The acyl carrier protein of Cyanophyceae presents a mixed chemical problem. At this site, the hydrophobic Leu40, Leu41 and Ile65 lie among small residues such as Ser62 and Gly66, and among many acids, including Glu39, Asp60, Asp70 and Asp86. A binder has to cover the greasy parts while accommodating the charged ones.

Target sequence: MTIQQVSTISLPDNATTDAGKQPLTNAEVQAWLISYLSELLEIDQSEIDVNVPFERYGLDSSAAIGLTGDLENLLGYELEPTILYDYPTIEVLSEQLVAA

Starting design, a helical minibinder of 94 residues: SASKEAARRAILADFARFLRRHPKEIIAFFRNVLKHMDEEELEELIELFQKITEKDDDVDEDEVYRFIRQLQKLLKNNPEKRMQLVKFFIRLNQ

This is the structural model for those sequences.
């Protein structure tokens, strides 16, 4: 059953055949988040610590909603607006996103 | 859970209050920076924005979430405008 169990359009399926899956690794998600924060805050990527809460970088609700929206676009599926509250560091968030 | 639902309400309410503090600046951004985007989607975005900002009643979470989704939909394929918008929002909120 090597099947063409492609989801309706764009999202990865969970079939063991791995067909149509868009696997992002933990490292790829972290790199993206580091690059995003570096551009948004206009600081060097070396200044981004994956264990520092997003709140410590001064991200308010408007910035959090914006980051979440761009993250949704990267992943290809919707995220709750609470995602950065639930997973408040790059390390915790990226682990959740790849585990799901 | 009740804690996660409370956080969602707080985040959406805070965002709505931000929008209501800066209605002229934000509408100007929509009309001047995003004017060449999909016209129908931009008109819908502006309509949702005005529904939120032209009232002073309690924040309706569903209206705020619909606005957020419409904004993301409009900007789905324009990462430069998305980043420009987020930077603009951050500057206004400071």

Every structure and effect described here comes from computation rather than measurement. Changes are always made in the binder, and each round is compared with the current lead.

What does p.Val86Asn do in helix 5, where valine rests against the target's Leu40, Ala63 and Gly66? The calculation strongly favors it, and it becomes the current lead. Asparagine stays against Gly66 and forms hydrogen bonds with the target's Tyr36 and Asp70. A small amide probably suits this spot because it satisfies polar groups that valine cannot.

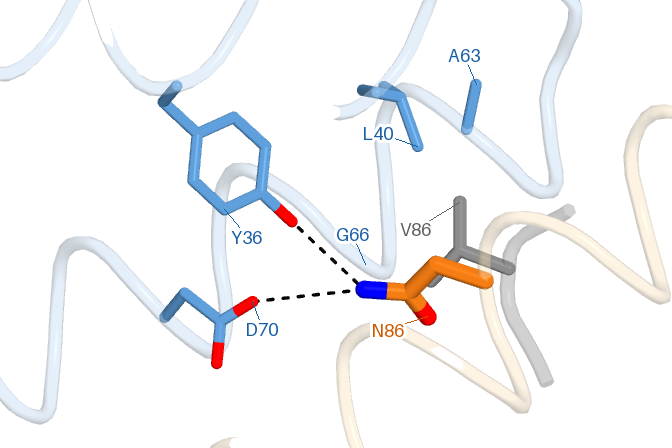
The p.Val86Asn change beside target Tyr36, Leu40, Ala63, Gly66 and Asp70, with the old side chain gray, the new one orange and target residues blue. The close-ups each come from a single predicted structure, whose polar contacts are dashed; the text goes by what most predictions agree on, which may be fewer bonds.

How does p.Tyr65Val fare in helix 4, given that the tyrosine only grazes target Glu78? It is disfavored, and tyrosine stays. Valine makes no lasting contact with the target. So faint a lost contact hardly explains the result, though the ring may also support the binder's own fold.

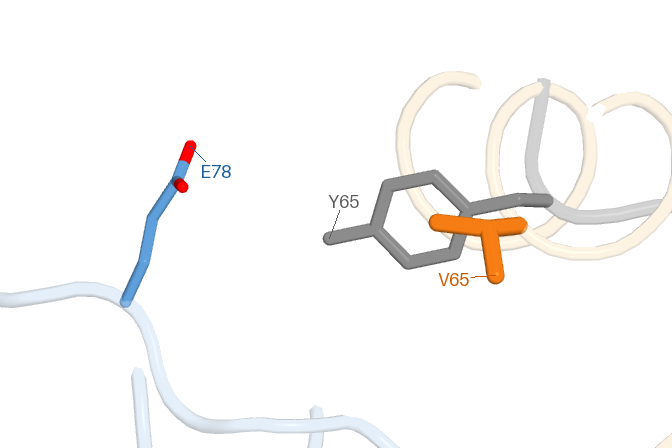
The p.Tyr65Val change near target Glu78.

What follows from p.Arg8Lys + p.Arg82Leu? Arg8, in helix 1, pairs with target Glu80 and lies against Pro81, while Arg82, in helix 5, forms a salt bridge with target Asp70. The pair is strongly disfavored and discarded. Lys8 keeps the Glu80 bridge, but Leu82 can only lie against Gly69 and Asp70, and the binder's Asn86 also loses its bond to Asp70. Depriving that acid of both partners is a plausible cause, although the two changes are not separated.

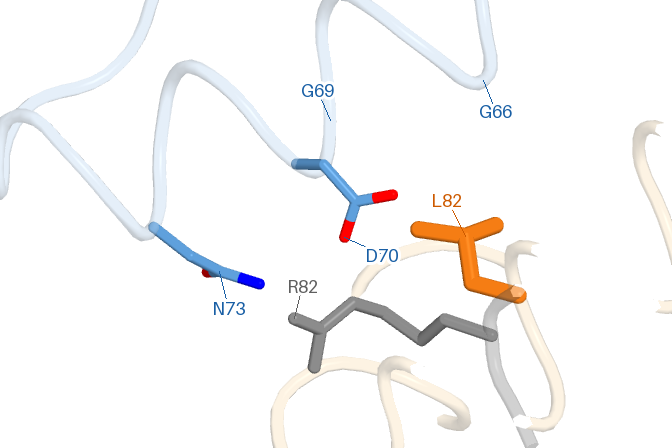
The p.Arg82Leu change beside target Gly66, Gly69, Asp70 and Asn73.

Where does p.Ile11Met lead, replacing a helix 1 residue that touches target Ile65, Thr82 and Tyr85? The calculation disfavors it, so isoleucine remains. Methionine keeps those neighbors and reaches Ser61 and Pro81 too. Wider contact is evidently not enough, and the stiffer, branched isoleucine may simply fit better.

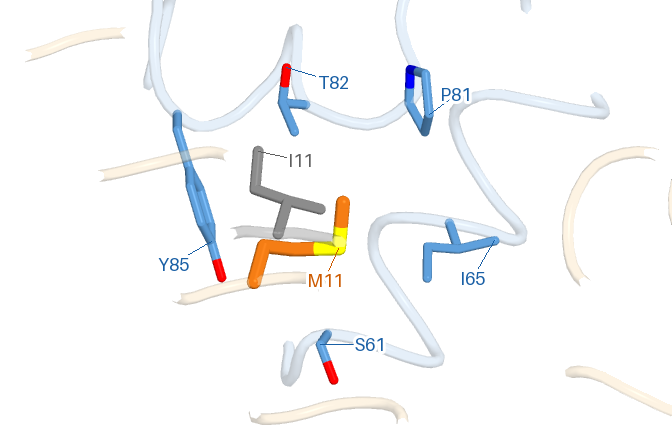
The p.Ile11Met change among target Ser61, Ile65, Pro81, Thr82 and Tyr85.

What comes of p.Ala7Ile + p.Phe18Met in helix 1, where Ala7 just brushes target Thr82 and Phe18 leans on target Ser62? This pair is favored, and both changes join the current lead. Ile7 settles against Thr82 and Tyr85, whereas Met18 scarcely reaches Ser62. The added hydrophobic cover at position 7 is a reasonable explanation, but neither change is tested alone.

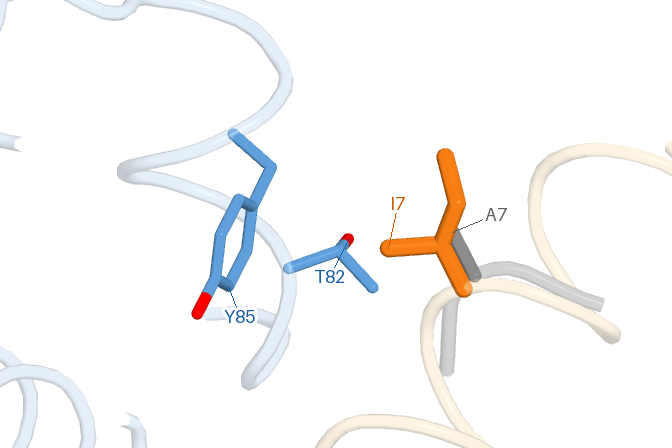
The p.Ala7Ile change beside target Thr82 and Tyr85.

What is the effect of p.Met83His in helix 5, where methionine lies across target Tyr36, Glu39 and Leu40? It is heavily disfavored, and methionine is retained. Histidine touches only Glu39, and the binder's Lys87 loses its hydrogen bond and packing with that residue. A rigid, polar ring seems unable to follow the surface that a flexible, nonpolar chain covers.

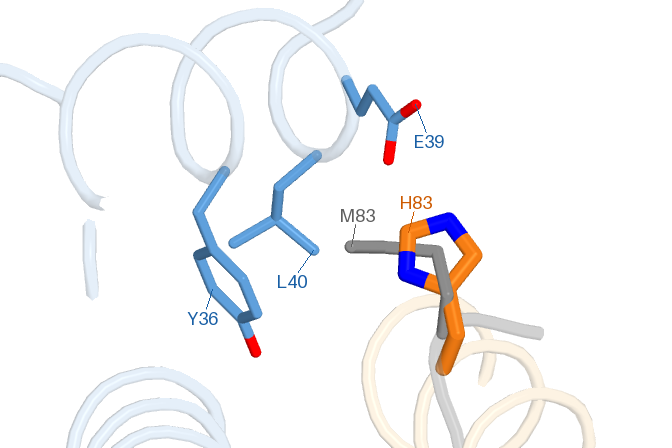
The p.Met83His change beside target Tyr36, Glu39 and Leu40.

How is p.Phe15Asp + p.Lys87Tyr received? Phe15, in helix 1, covers target Ser62 and Ile65. Lys87, in helix 5, lies against target Glu39 and Leu40, bonds to the Glu39 backbone and pairs with Glu42. The calculation strongly disfavors the combination, which is dropped. No reliable bound arrangement emerges, so new contacts cannot be read. A carboxylate beside Ile65 and a bulky ring in place of lysine are both possible causes.

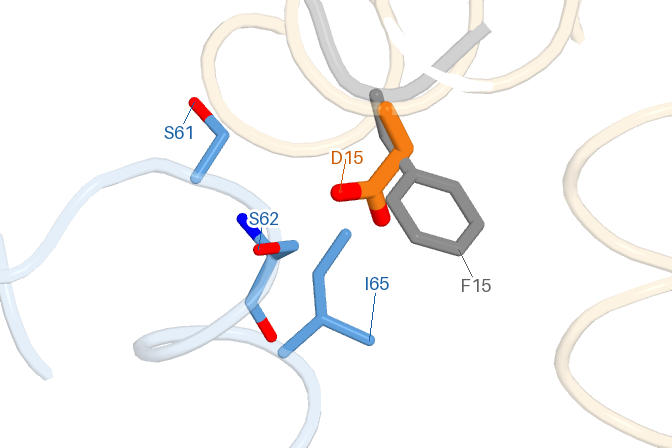
The p.Phe15Asp change, with the variant superimposed on the earlier design's pose, beside target Ser61, Ser62 and Ile65.

What happens with p.Arg69Gln + p.Ile90Glu? Arg69, in helix 4, bridges target Glu72 and Glu78, and Ile90, in helix 5, touches target Leu40 and Ala63. Together they are strongly disfavored, and neither is kept. Gln69 has no stable partner, while Glu90 sits close to target Asp60. Lost salt bridges, lost packing and repulsion between acids may all contribute.

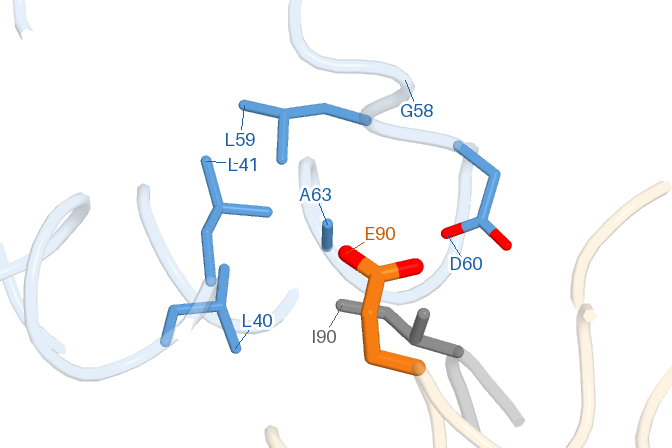
The p.Ile90Glu change near target Leu40, Leu41, Asp60 and Ala63.

What difference does p.Phe89Gln make in helix 5, where the ring lies against target Ser62? The calculation is essentially indifferent, and phenylalanine stays. Glutamine touches the same serine. Elsewhere, the binder's Gln72 gains a bond to the target's Gly69 backbone, while its Asn86 and Asn93 lose bonds to target Asp70 and Asp60. These shifts may offset one another, and an aromatic ring appears unnecessary here.

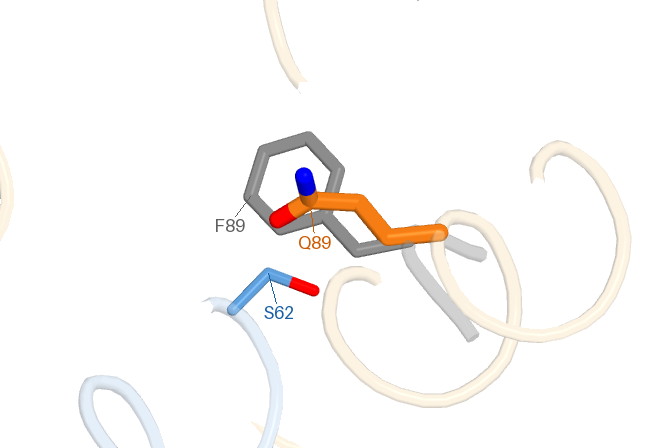
The p.Phe89Gln change beside target Ser62.

How does p.Gln72Glu turn out in helix 4, where glutamine skims target Ile65, Gly69 and Glu72? It is disfavored and set aside. The new glutamate rests on Gly69, and the binder's Arg8 gains a bridge to target Glu80. The likely cost is a negative charge brought near the target's Asp70 and Glu72, though no direct clash of charges appears.

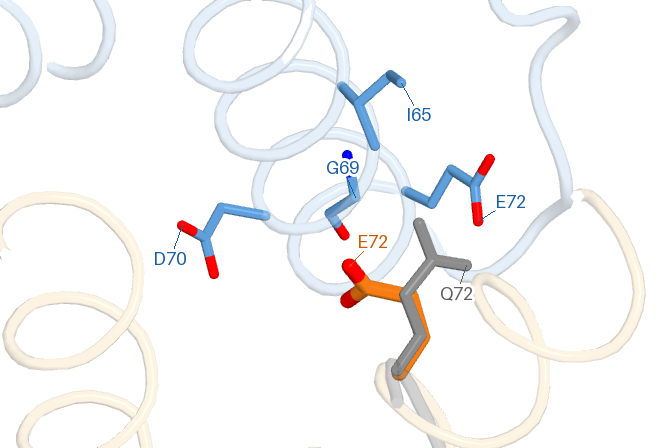
The p.Gln72Glu change near target Ile65, Gly69, Asp70 and Glu72.

What does p.Met18Val + p.Lys87Trp bring, with Met18 hardly touching target Ser62 and Lys87 engaging target Glu39, Leu40 and Glu42? The calculation disfavors it by a wide margin, leaving the current lead intact. Val18 falls out of contact, and Trp87 offers only a hydrogen bond to the Leu40 backbone. Both variants with an aromatic residue at 87 fare poorly, suggesting that it prefers a slender chain, but each carries a second change.

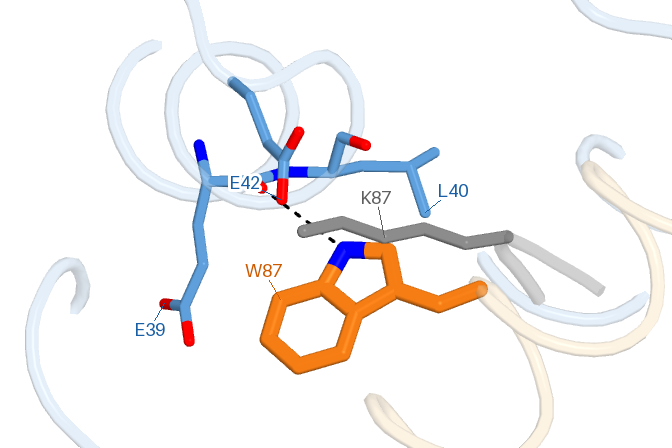
The p.Lys87Trp change beside target Glu39, Leu40 and Glu42.

What about p.Phe15Ile + p.Lys87Gln, which replaces the ring over target Ser62 and Ile65 and the lysine beside target Glu39, Leu40 and Glu42? The pair is neither favored nor disfavored, and is not adopted. Ile15 covers Ser61, Ser62 and Ile65. Gln87 gives up the salt bridge but still touches Leu40 and bonds to the Glu39 backbone. Those preserved contacts may matter more than the ring at 15 or the charge at 87.

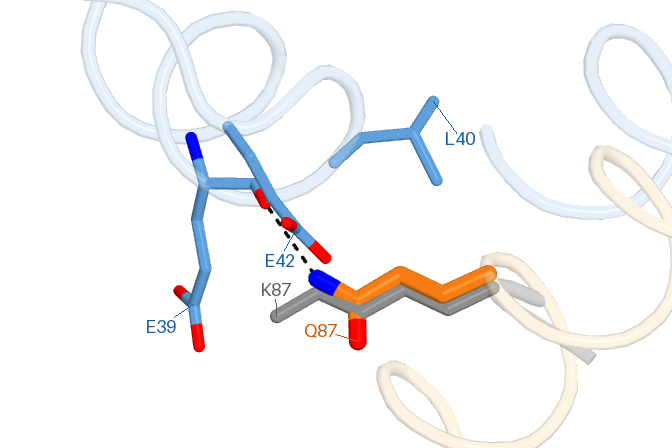
The p.Lys87Gln change beside target Glu39, Leu40 and Glu42.

Where does p.Lys4Glu + p.Arg8Ala leave helix 1, whose Lys4 touches target Thr82 and pairs with Asp86, and whose Arg8 touches target Pro81? The calculation finds little difference, and the current lead stands. Ala8 still meets Pro81, while Glu4 sits near the like-charged Asp86. This end of the helix is perhaps exposed enough for water to soften the repulsion.

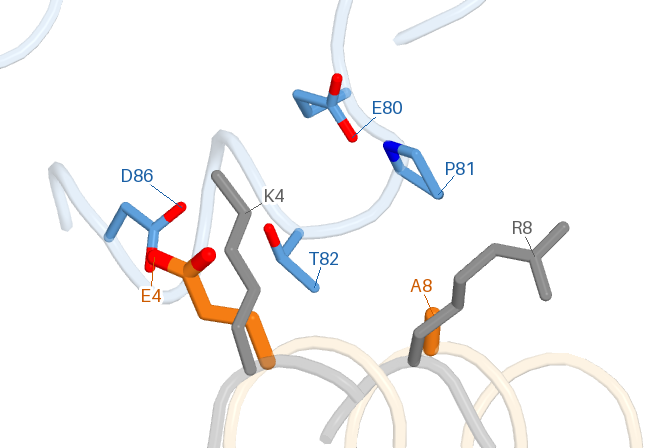
The p.Lys4Glu + p.Arg8Ala changes near target Glu80, Pro81, Thr82 and Asp86.

What results from p.Leu71Arg + p.Pro79Ala + p.Ile90Arg? Leu71 in helix 4 and Pro79 in helix 5 make no regular contact with the target, while Ile90 touches its Leu40 and Ala63. The trio is favored by the calculation and becomes the current lead. Arg90 lies along target Leu40 and Leu41, Arg71 grazes Ile65 and Gly66, and Ala79 remains out of contact. The binder's Gln72 also bonds to the target's Gly69 backbone, although Lys87 loses its bridge to Glu42. Arginine's long stem can cover leucines, and extra positive charge may suit this acidic face, but no single change can be credited.

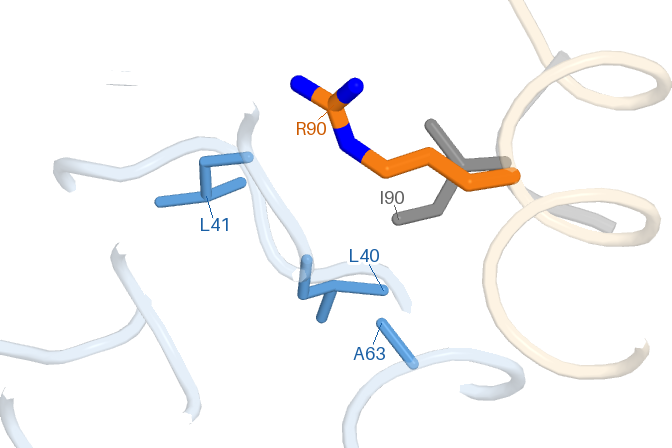
The p.Ile90Arg change beside target Leu40, Leu41 and Ala63.

How does p.Lys4Arg compare, given the lysine's salt bridge to target Asp86? It comes out about level in the calculation, so lysine remains. Arginine keeps the bridge and adds contact with Thr82. Since the variant carrying glutamate here is also level, position 4 seems to have little influence.

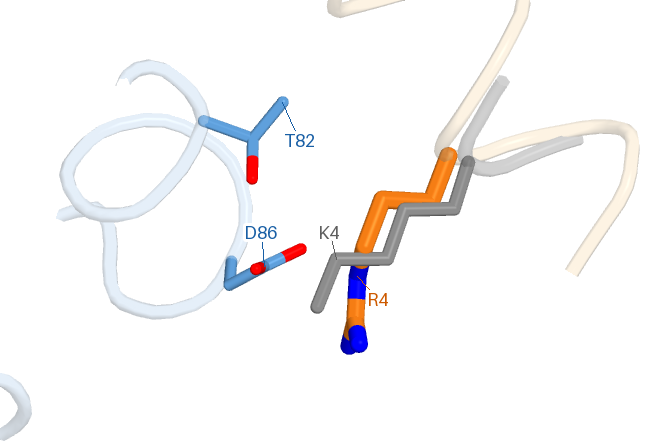
The p.Lys4Arg change beside target Thr82 and Asp86.

What does p.Asp58Gly do in a binder loop, where aspartate has no lasting contact with the target? The calculation shows no real preference, and aspartate is kept. Glycine makes no contact either, so the lost charge and added flexibility are probably too remote to matter.

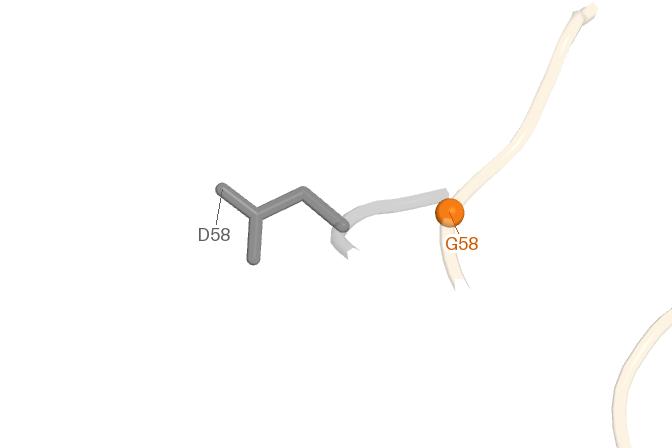
The p.Asp58Gly change, with no target residue close enough to be drawn.

What follows p.Phe15Leu + p.Arg90Ser, when Phe15 covers target Ser62 and Ile65 and Arg90 covers target Leu40 and Leu41? The pair is strongly disfavored and is not carried forward. Leu15 holds only Ile65, Ser90 loses touch with the target, and the binder's Lys87 switches its bridge from Glu39 to Glu42. Because the variant with isoleucine at 15 is tolerated, uncovering the target's leucines is the likelier cause, though losing Ser62 may also count.

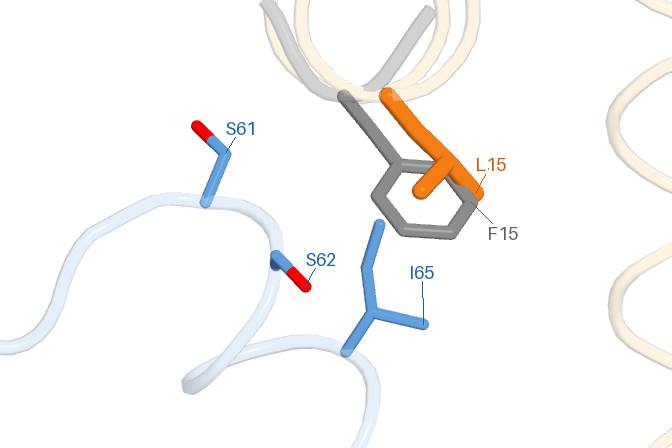
The p.Phe15Leu change beside target Ser61, Ser62 and Ile65.

How does p.Met83Asp fare at the position that spans target Tyr36, Glu39 and Leu40? The calculation strongly disfavors it, and methionine stays. Aspartate makes no stable contact, and the binder's Lys87 loses its packing and salt bridge with Glu39. As with histidine, a polar side chain appears to leave this patch uncovered, and the negative charge near Glu39 may add to the cost.

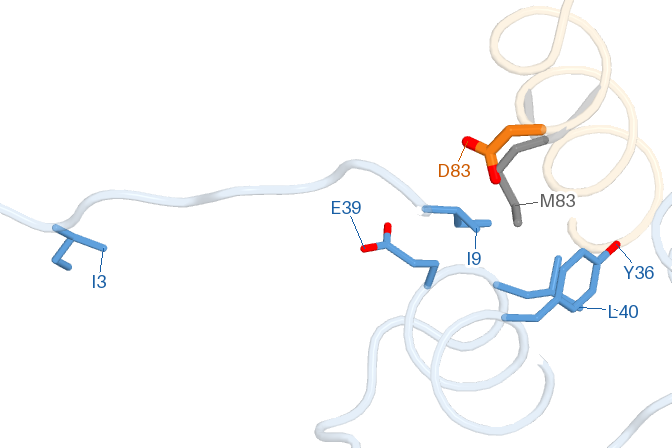
The p.Met83Asp change near target Tyr36, Glu39 and Leu40.

The best design overall carries p.Ala7Ile + p.Phe18Met + p.Leu71Arg + p.Pro79Ala + p.Val86Asn + p.Ile90Arg. The calculation strongly favors it over the start and predicts its interface with confidence.

Final design: SASKEAIRRAILADFARMLRRHPKEIIAFFRNVLKHMDEEELEELIELFQKITEKDDDVDEDEVYRFIRQRQKLLKNNAEKRMQLNKFFRRLNQ

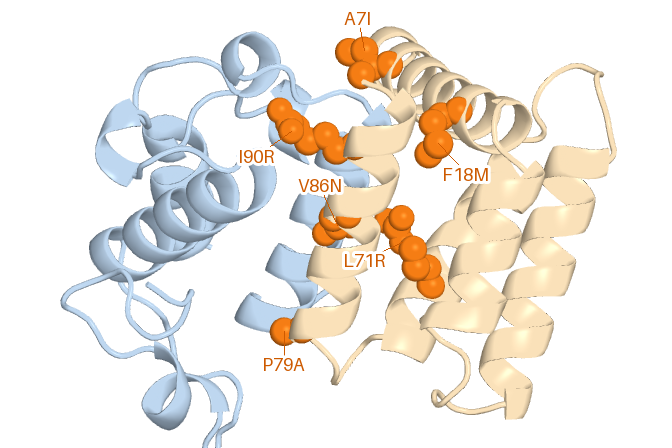
The whole final complex, with the target pale blue, the binder pale orange and side chains that differ from the start shown as orange spheres.

The clearest predicted preferences lie in binder helix 5. Position 86 favors a small amide that bonds to target Tyr36 and Asp70, and position 83 favors methionine's flexible, nonpolar chain across Tyr36, Glu39 and Leu40. Combined changes suggest, less firmly, a positive residue at 82 for Asp70, a slender hydrogen-bond donor at 87 for the Glu39 backbone, and enough side chain at 90 to cover Leu40.

In helix 1, the predictions favor hydrophobic residues at 7, 11 and 15 over the target's Thr82, Tyr85, Ile65 and Ser62, with isoleucine preferred to methionine at 11. In helix 4 they favor tyrosine over valine at 65, a neutral amide at 72 and probably arginine at 69, facing target Glu72 and Glu78. Binder positions 4, 8, 58 and 89 appear more tolerant.

The predictions argue against histidine or aspartate at 83 and glutamate at 72. With less certainty, they also argue against acids at 15 or 90, aromatic rings at 87, leucine at 82 and serine at 90. Overall, they favor a binder that keeps the target's hydrophobic patches covered and meets its central acids with hydrogen-bond donors or positive charge.